# A nanobody against a Clostridiaceae DUF4312 family protein

The target, a DUF4312 family protein from Clostridiaceae or possibly one domain of it: MNEELLKEKTLSLTISSEGKTMEELYNSILLKLRKEVYAKAGGYLIQMVPLSFVVKDYHTEEKIEKFLLLFLPKKRVKYFLTAEITVKVKILNSIR

The starting binder, a 122-residue nanobody: QVQLAESGGGLVQAGGSLRLSCAASGRTFSIFPMGWFRQAPGKERDFVAGIFWSGSFPYYADSVKGRFTITRDNYKNTLYLQMDSLKPEDTAVYYCKGWSLSSLGPDFSSVWGQGTLVTVSS

The predicted pose of the binder on its target:
């Protein structure tokens, strides 16, 4: 098999996302990571293996939803995460 | 394909301790975050604790913070939950969950274990 058709790259990406639960936050981080990797791969992505995850920022915000419930305010929590994620990718290069 | 199997549940007196294990098998290299959830009788399944595969970002529900410790052994592909100072309200079926990042499609796979029962008597 021609070496030029298959390449391995290591990509380091900064991903920021938010969610109303930790599960939603995890899902959103992974979705954004996949999108960024596809955008930067430069070929057809065959494999993606996470190598590292470094938290750059994590915080929560509390929000009271007065307008949704006119006389019954609700407390909502939103989670925010910014991480530097390094992945190893295997790419099938386009023809040439 | 990833399979998760929980173990370590049982009956314990209030104030006691248990350690839960979740063994991952199959294509485990693609699992990135993992976590523990629990479901008490007649209640919705609740988040307990979560951790990324590197072990650098454990997170806990407020109800267990300071009493429970989540850890992950990537060599053994096993997730642990150390539960200390157990209370009767911790009684539930505990589930392990993993998120798998796949390079072959747009969707993530998420996988649940079968659950392990923890009963805390007063």
């Amino acid at each position: 098999m021609n070496e030029e058709l298959l390449k391995e790259k290591t990509l380091s990406l900064t991903i920021s996302s938010e969610g109303k639960t930790m599960e939603e936050l995890y899902n959103s981080i992974l979705l954004k990571l996949r999108k960024e990797v596809y955008a930067k791969a430069g070929g057809y992505l065959i494999q993606m293996v996470p190598l590292s995850f470094v938290v750059k920022d994590y915080h929560t915000e509390e929000k009271i939803e007065k307008f949704l419930l006119l006389f019954l305010p609700k407390k909502r929590v939103k989670y925010f995460l910014t991480a530097e994620i390094t992945v190893k990718v295997k790419i099938l290069n386009s023809i040439r | 394909q990833v399979q998760l199997a929980e173990s370590g549940g049982g009956l314990v007196q209030a104030g006691g301790s248990l350690r839960l294990s979740c063994a991952a098998s199959g294509r485990t290299f693609s699992i990135f975050p993992m976590g523990w959830f629990r479901q008490a009788p007649g209640k919705e399944r609740d988040f307990v604790a979560g951790i990324f595969w590197s072990g650098s970002f454990p997170y806990y529900a407020d109800s267990v913070k300071g009493r429970f410790t989540i850890t992950r052994d990537n060599y053994k592909n096993t997730l642990y939950l150390q539960m200390d100072s157990l209370k009767p309200e911790d009684t539930a079926v505990y589930y392990c969950k993993g998120w798998s990042l796949s390079s072959l499609g747009p969707d993530f796979s998420s996988v649940w274990g079968q659950g392990t029962l923890v009963t805390v008597s007063s």

The target's site combines a helical face, running from Met22 to Arg34, with strands carrying Pro50, Phe53, Val55 and Tyr58. It is largely hydrophobic, with polar partners such as Glu23, Asn27 and Arg34. Numbering is sequential along each chain, not by an antibody scheme.

Every structure and binding change here comes from a computational model's assessment of predicted interfaces, and none is measured. Each round mutates the best binder so far, called the parent.

## CDR2 and the base of CDR3

Q: The binder's Trp53 rests on target Pro50 and Leu51, and its Lys97 forms a salt bridge with target Glu23. How do lysine in place of Trp53 and histidine in place of Lys97 affect recognition?

A: Predicted recognition suffers, and the model cannot place the variant reliably. Losing either the aromatic cover or the charge pair could be responsible.

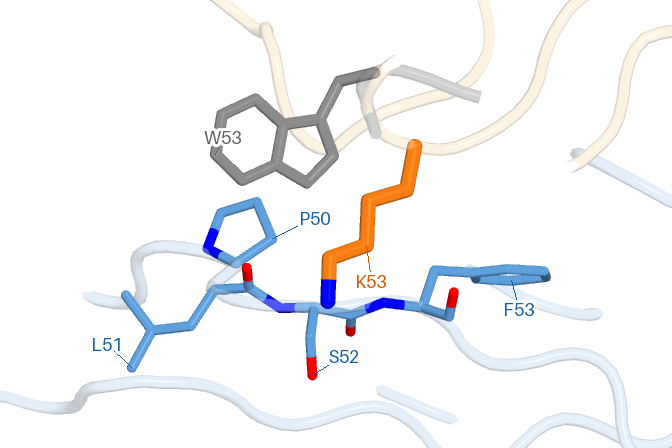
Lysine in place of Trp53, overlaid on the parent's pose near target Pro50, Leu51 and Phe53, with the old side chain gray, the new one orange and target residues blue. Dashes in these pictures mark polar contacts in a single prediction; the text follows the consensus of the predictions, so the two can differ.

Q: The binder's Ser56 grazes target Phe53. Would leucine in its place be a gain or a loss?

A: A predicted loss, with no dependable binding mode. A hydrophobic neighbour does not guarantee room for a larger side chain.

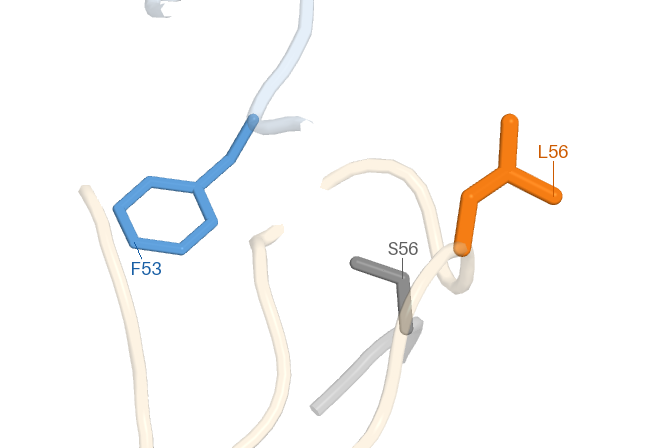
Leucine in place of Ser56, beside target Phe53.

Q: With phenylalanine in place of Ser56, at that same light contact, does binding drop?

A: Yes, it drops in the model, and placement is again uncertain. Aromatic rings can stack, but this position may be too cramped.

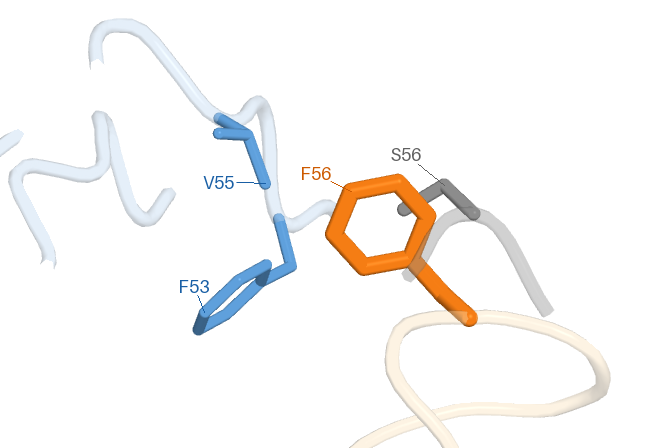
Phenylalanine in place of Ser56, with target Phe53 and Val55.

Q: The binder's Gly50 brushes target Tyr26, while Lys97 pairs with target Glu23. Do aspartate in place of Gly50 and glutamate in place of Lys97 improve or worsen binding?

A: They worsen predicted binding, and no convincing complex emerges. Glutamate could repel Glu23, and aspartate could bury a charge in a tight space; the round cannot separate these effects.

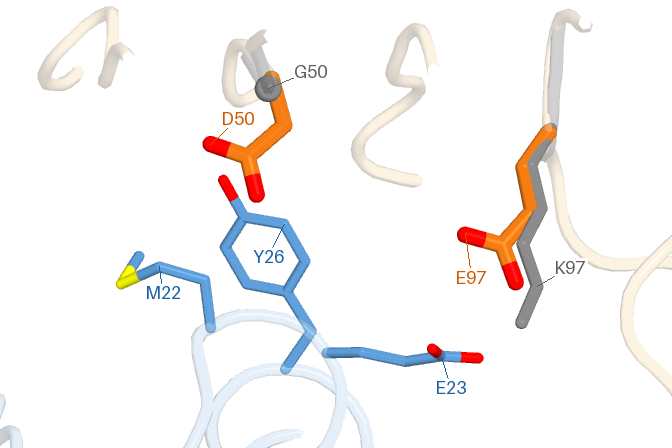
Glutamate in place of Lys97 and aspartate in place of Gly50, overlaid on the parent's pose near target Met22, Glu23 and Tyr26.

## The loops along the target's strands

Q: Phe29 in the binder's CDR1 skims target Pro50, and Ser103 in CDR3 hydrogen-bonds to the backbone of target Ile46 and Gln47. With serine in place of Phe29 and glycine in place of Ser103, is the binder expected to keep, gain or lose binding?

A: It is likely to gain, and this becomes the parent. Ser29 lightly meets target Gln47, Val49 and Pro50, while the Gly103 backbone hydrogen-bonds to target Arg34. Glycine may let the loop settle differently, though neither mutation can be credited alone.

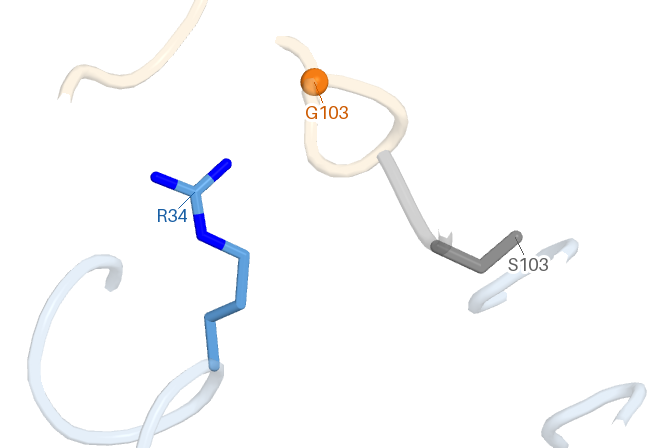
Glycine in place of Ser103 near target Arg34, with the old binder overlaid on the new pose.

Q: The binder's Phe57 lies against target Phe53, Val55, Tyr58 and Leu81. Does tyrosine in its place make a weaker binder?

A: Yes, weaker by prediction, with no trustworthy pose. The added hydroxyl may lack space or a partner in this greasy patch.

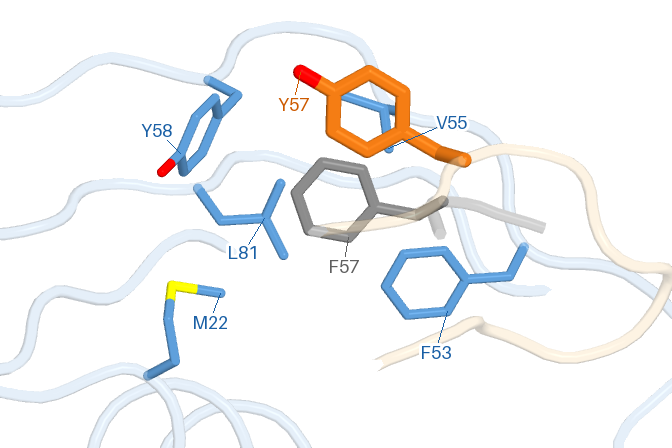
Tyrosine in place of Phe57, among target Met22, Phe53, Val55, Tyr58 and Leu81.

Q: The binder's Tyr59 contacts target Met22 and Tyr58, hydrogen-bonding to the latter. What does phenylalanine in its place do to recognition?

A: Computed recognition looks essentially the same, so the parent stays. Phe59 adds target Tyr26 and Leu81 to its contacts, and the backbone of binder Ile51 bonds to Tyr26. These gains may offset the missing hydroxyl and the loss of binder Phe57's contacts with Phe53 and Leu81.

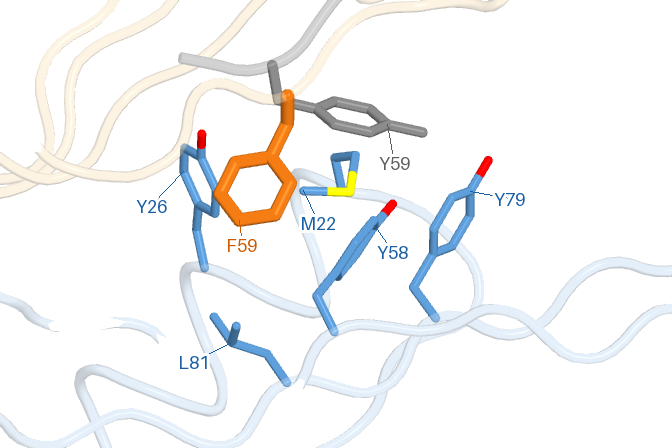
Phenylalanine in place of Tyr59, with target Met22, Tyr26, Tyr58, Tyr79 and Leu81.

Q: Would methionine in place of Gly50, which only just reaches target Tyr26, be a gain or a loss?

A: A modelled loss, leaving the binding mode unresolved. Together with the aspartate variant, this suggests little room for a side chain here.

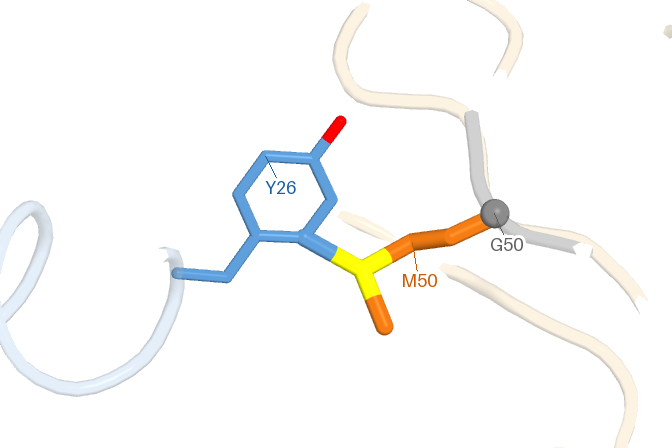
Methionine in place of Gly50, beside target Tyr26.

Q: The binder's Ser30 hydrogen-bonds to the backbone of target Met48, Phe32 nestles among target Leu30, Pro50, Phe53 and Ile85, and Pro106 grazes target Leu31 and Arg34. With alanine in place of Ser30, leucine in place of Phe32 and glutamate in place of Pro106, does binding drop?

A: Yes, predicted binding drops, and the variant has no reliable placement. A hydrogen bond, a ring and a loop constraint go together, so the cause stays open.

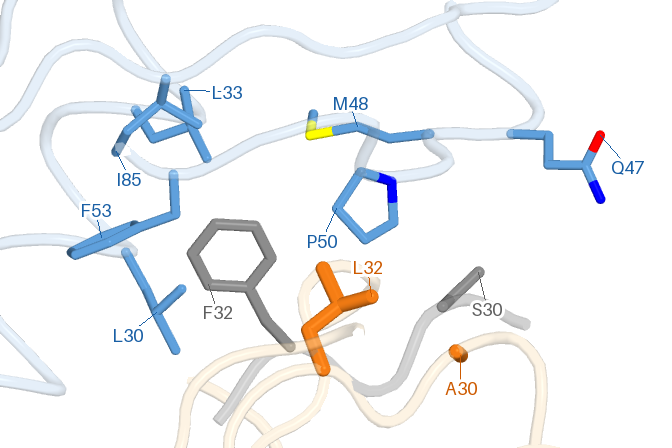
Leucine in place of Phe32 and alanine in place of Ser30, near target Leu30, Met48, Pro50, Phe53 and Ile85.

Q: In this parent, Ser56 sits against target Phe53. Does arginine in its place improve or worsen binding?

A: It worsens it in the model, with no credible pose. Aliphatic, aromatic and charged replacements have all fared worse, pointing to size as the likely problem.

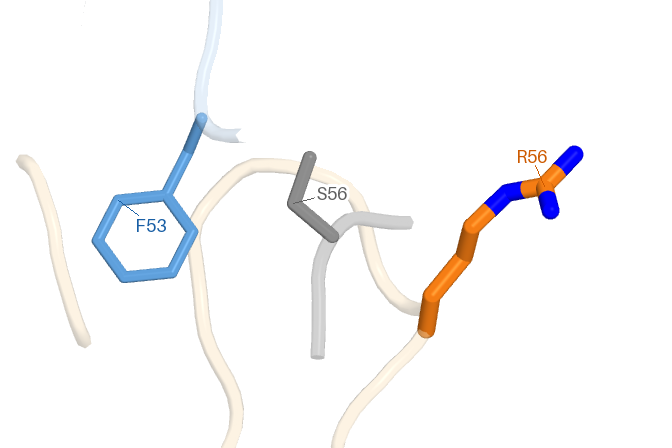
Arginine in place of Ser56, beside target Phe53.

## CDR3 and the target's helical face

Q: The binder's Ser102 makes no consistent target contact. Should glycine in its place keep, gain or lose binding?

A: A gain is expected, and the mutation carries forward. Gly102 brushes target Arg34 and Met48, while binder Phe32 loses target Leu30 and Ser56 loses target Phe53. These contacts hardly explain the gain; backbone freedom might.

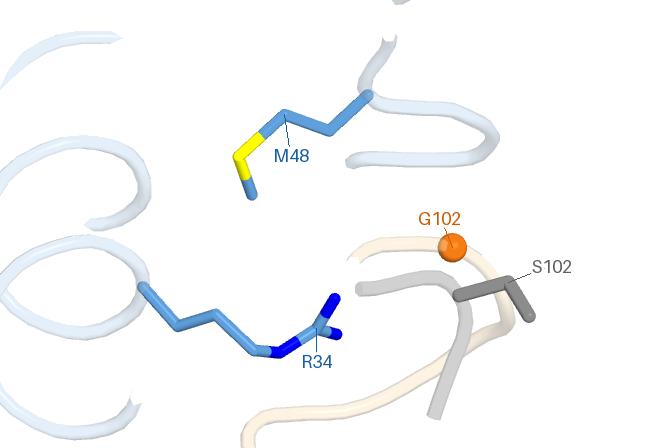
Glycine in place of Ser102, near target Arg34 and Met48.

Q: The binder's Trp99 covers target Tyr26 and Leu30 and hydrogen-bonds to Asn27, while Pro106 skims target Arg34. Do serine in place of Trp99 and glutamine in place of Pro106 weaken binding?

A: Yes, predicted binding is far weaker. Neither new residue keeps a steady contact, binder Pro33 loses target Tyr26 and Leu30, and framework Phe47 loses target Met22. Removing the large indole plausibly loosens this whole face, though the proline change may contribute.

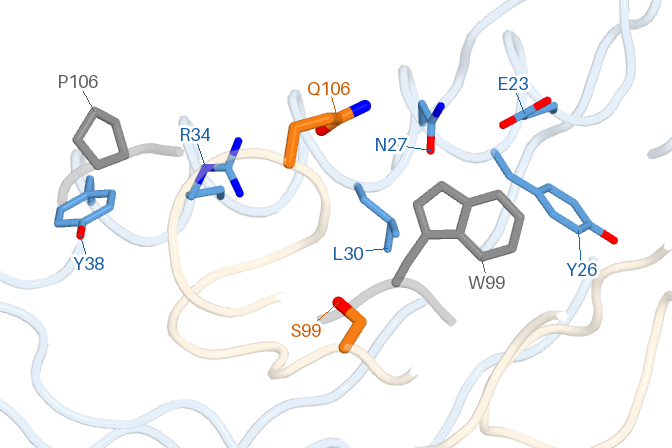
Serine in place of Trp99 and glutamine in place of Pro106, with target Tyr26, Asn27, Leu30 and Arg34.

Q: The backbone of binder Gly105 hydrogen-bonds to target Arg34 and Tyr38. How does alanine in its place affect recognition?

A: Modelled recognition suffers. Ala105 has no lasting contact, and binder Leu101 loses target Pro50, although Phe32 gains target Leu30 and Leu33. Even a methyl group may disfavor the turn that presents those backbone bonds.

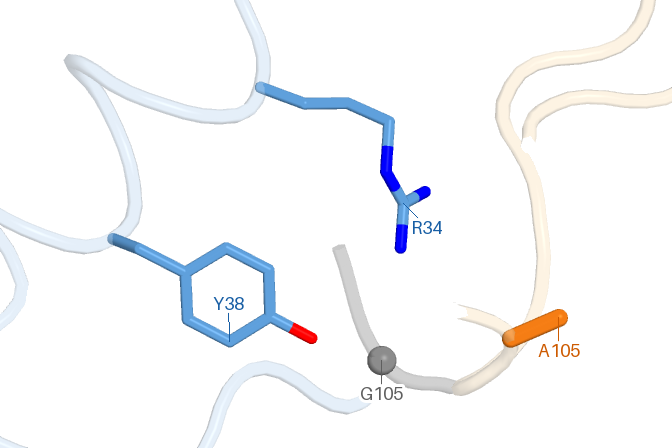
Alanine in place of Gly105, near target Arg34 and Tyr38.

Q: The binder's Phe57 contacts target Val55, Tyr58 and Leu81, and Trp99 spans target Tyr26, Asn27 and Leu30. Would methionine in place of Phe57 and tyrosine in place of Trp99 be a gain or a loss?

A: A computed loss. Met57 retains only Tyr58, adding a backbone bond to Tyr26. Tyr99 touches Asn27 and Leu30 but loses the hydrogen bond. Binder Pro33 and Leu101 also shed contacts, suggesting a poorer fit that either mutation could cause.

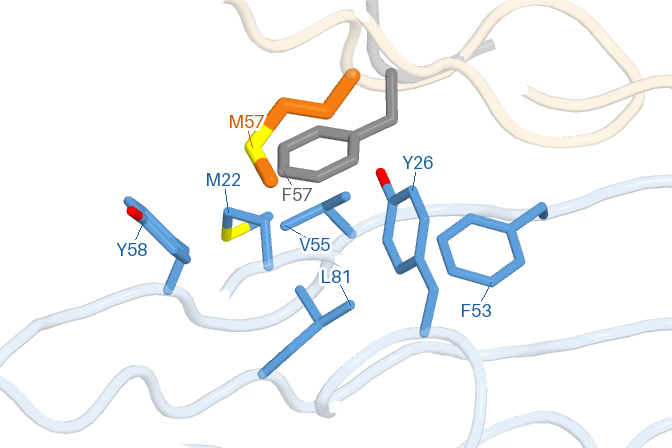
Methionine in place of Phe57, with target Tyr26, Val55, Tyr58 and Leu81.

## The hydrophobic patch between helix and strand

Q: The binder's Pro33 rests on target Tyr26 and Leu30. With leucine in its place, does binding drop?

A: No, predicted binding climbs, making this the parent. Binder Leu33 keeps Tyr26, while neighbouring Phe32 takes over target Leu30. Releasing proline's constraint may help CDR1 seat itself.

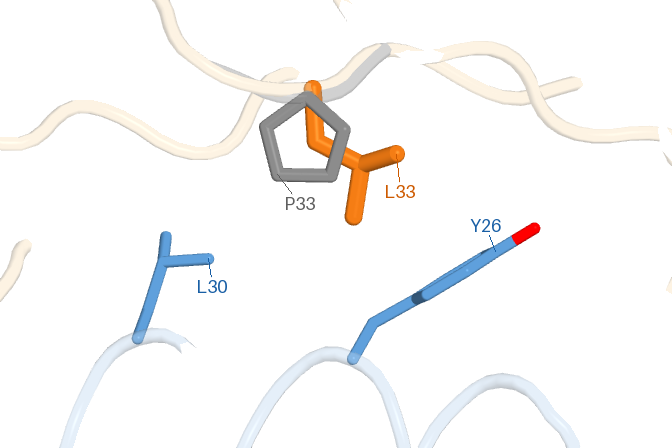
Leucine in place of Pro33, with target Tyr26 and Leu30.

Q: The binder's Phe32 contacts target Leu30, Leu33, Pro50, Phe53 and Ile85; Phe52 meets target Tyr26, Phe53 and Leu81; and Ser100 grazes target Leu30. Do leucine in place of Phe32, isoleucine in place of Phe52 and aspartate in place of Ser100 improve or worsen binding?

A: They improve predicted binding and are kept. Leu32 gives up Ile85, Ile52 retains only Phe53, and Asp100 lightly touches Leu30 and Arg34, perhaps with some charge attraction. Binder Leu33 gains target Phe53 and Leu101 gains target Arg34 and Val87, while Phe57 loses target Leu81. Smaller side chains may let their neighbours settle in, but none earns separate credit. Leu32 also appeared in a losing combination, so context may matter.

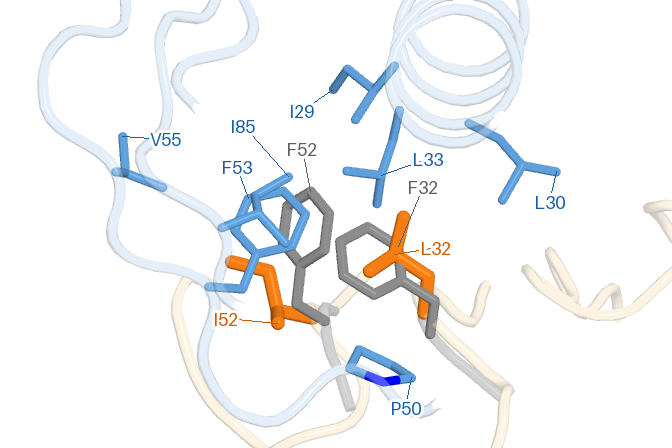
Leucine in place of Phe32 and isoleucine in place of Phe52, with target Leu30, Leu33, Pro50, Phe53 and Ile85.

## The whole interface

The best design overall carries Ser29, Leu32, Leu33, Ile52, Asp100, Gly102 and Gly103. Its predicted binding is far better than the start's, and its interface is modelled with confidence.

Its sequence: QVQLAESGGGLVQAGGSLRLSCAASGRTSSILLMGWFRQAPGKERDFVAGIIWSGSFPYYADSVKGRFTITRDNYKNTLYLQMDSLKPEDTAVYYCKGWDLGGLGPDFSSVWGQGTLVTVSS

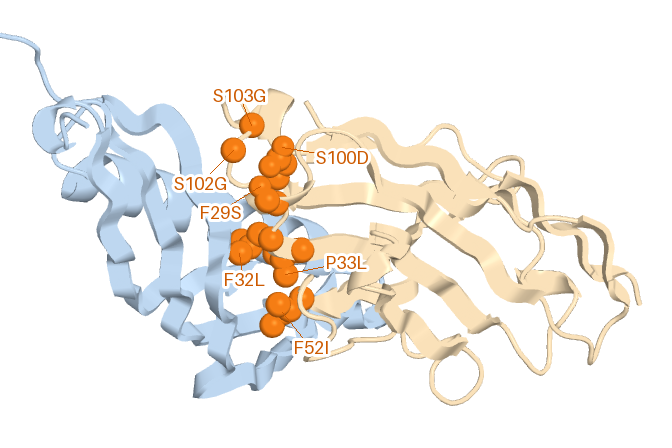
The final complex, with the target pale blue, the binder pale orange and side chains that differ from the start as orange spheres.

What does this target want? The predictions favor aliphatic side chains at binder positions 32, 33, 52 and 101, together covering target Tyr26, Leu30, Leu33, Pro50 and Phe53. Around them, they favor Phe57 against target Val55 and Tyr58, tyrosine or phenylalanine at 59, and framework Phe37 and Phe47 against target Glu23 and Met22. Trp99 across the helix and Lys97 opposite target Glu23 look worth keeping, though neither was changed alone.

Near target Arg34, the predictions favor glycines at binder positions 102, 103 and 105, in a loop that offers backbone hydrogen bonds. They disfavor bulk at binder positions 50 and 56, a hydroxyl on the ring at 57, and even alanine at 105.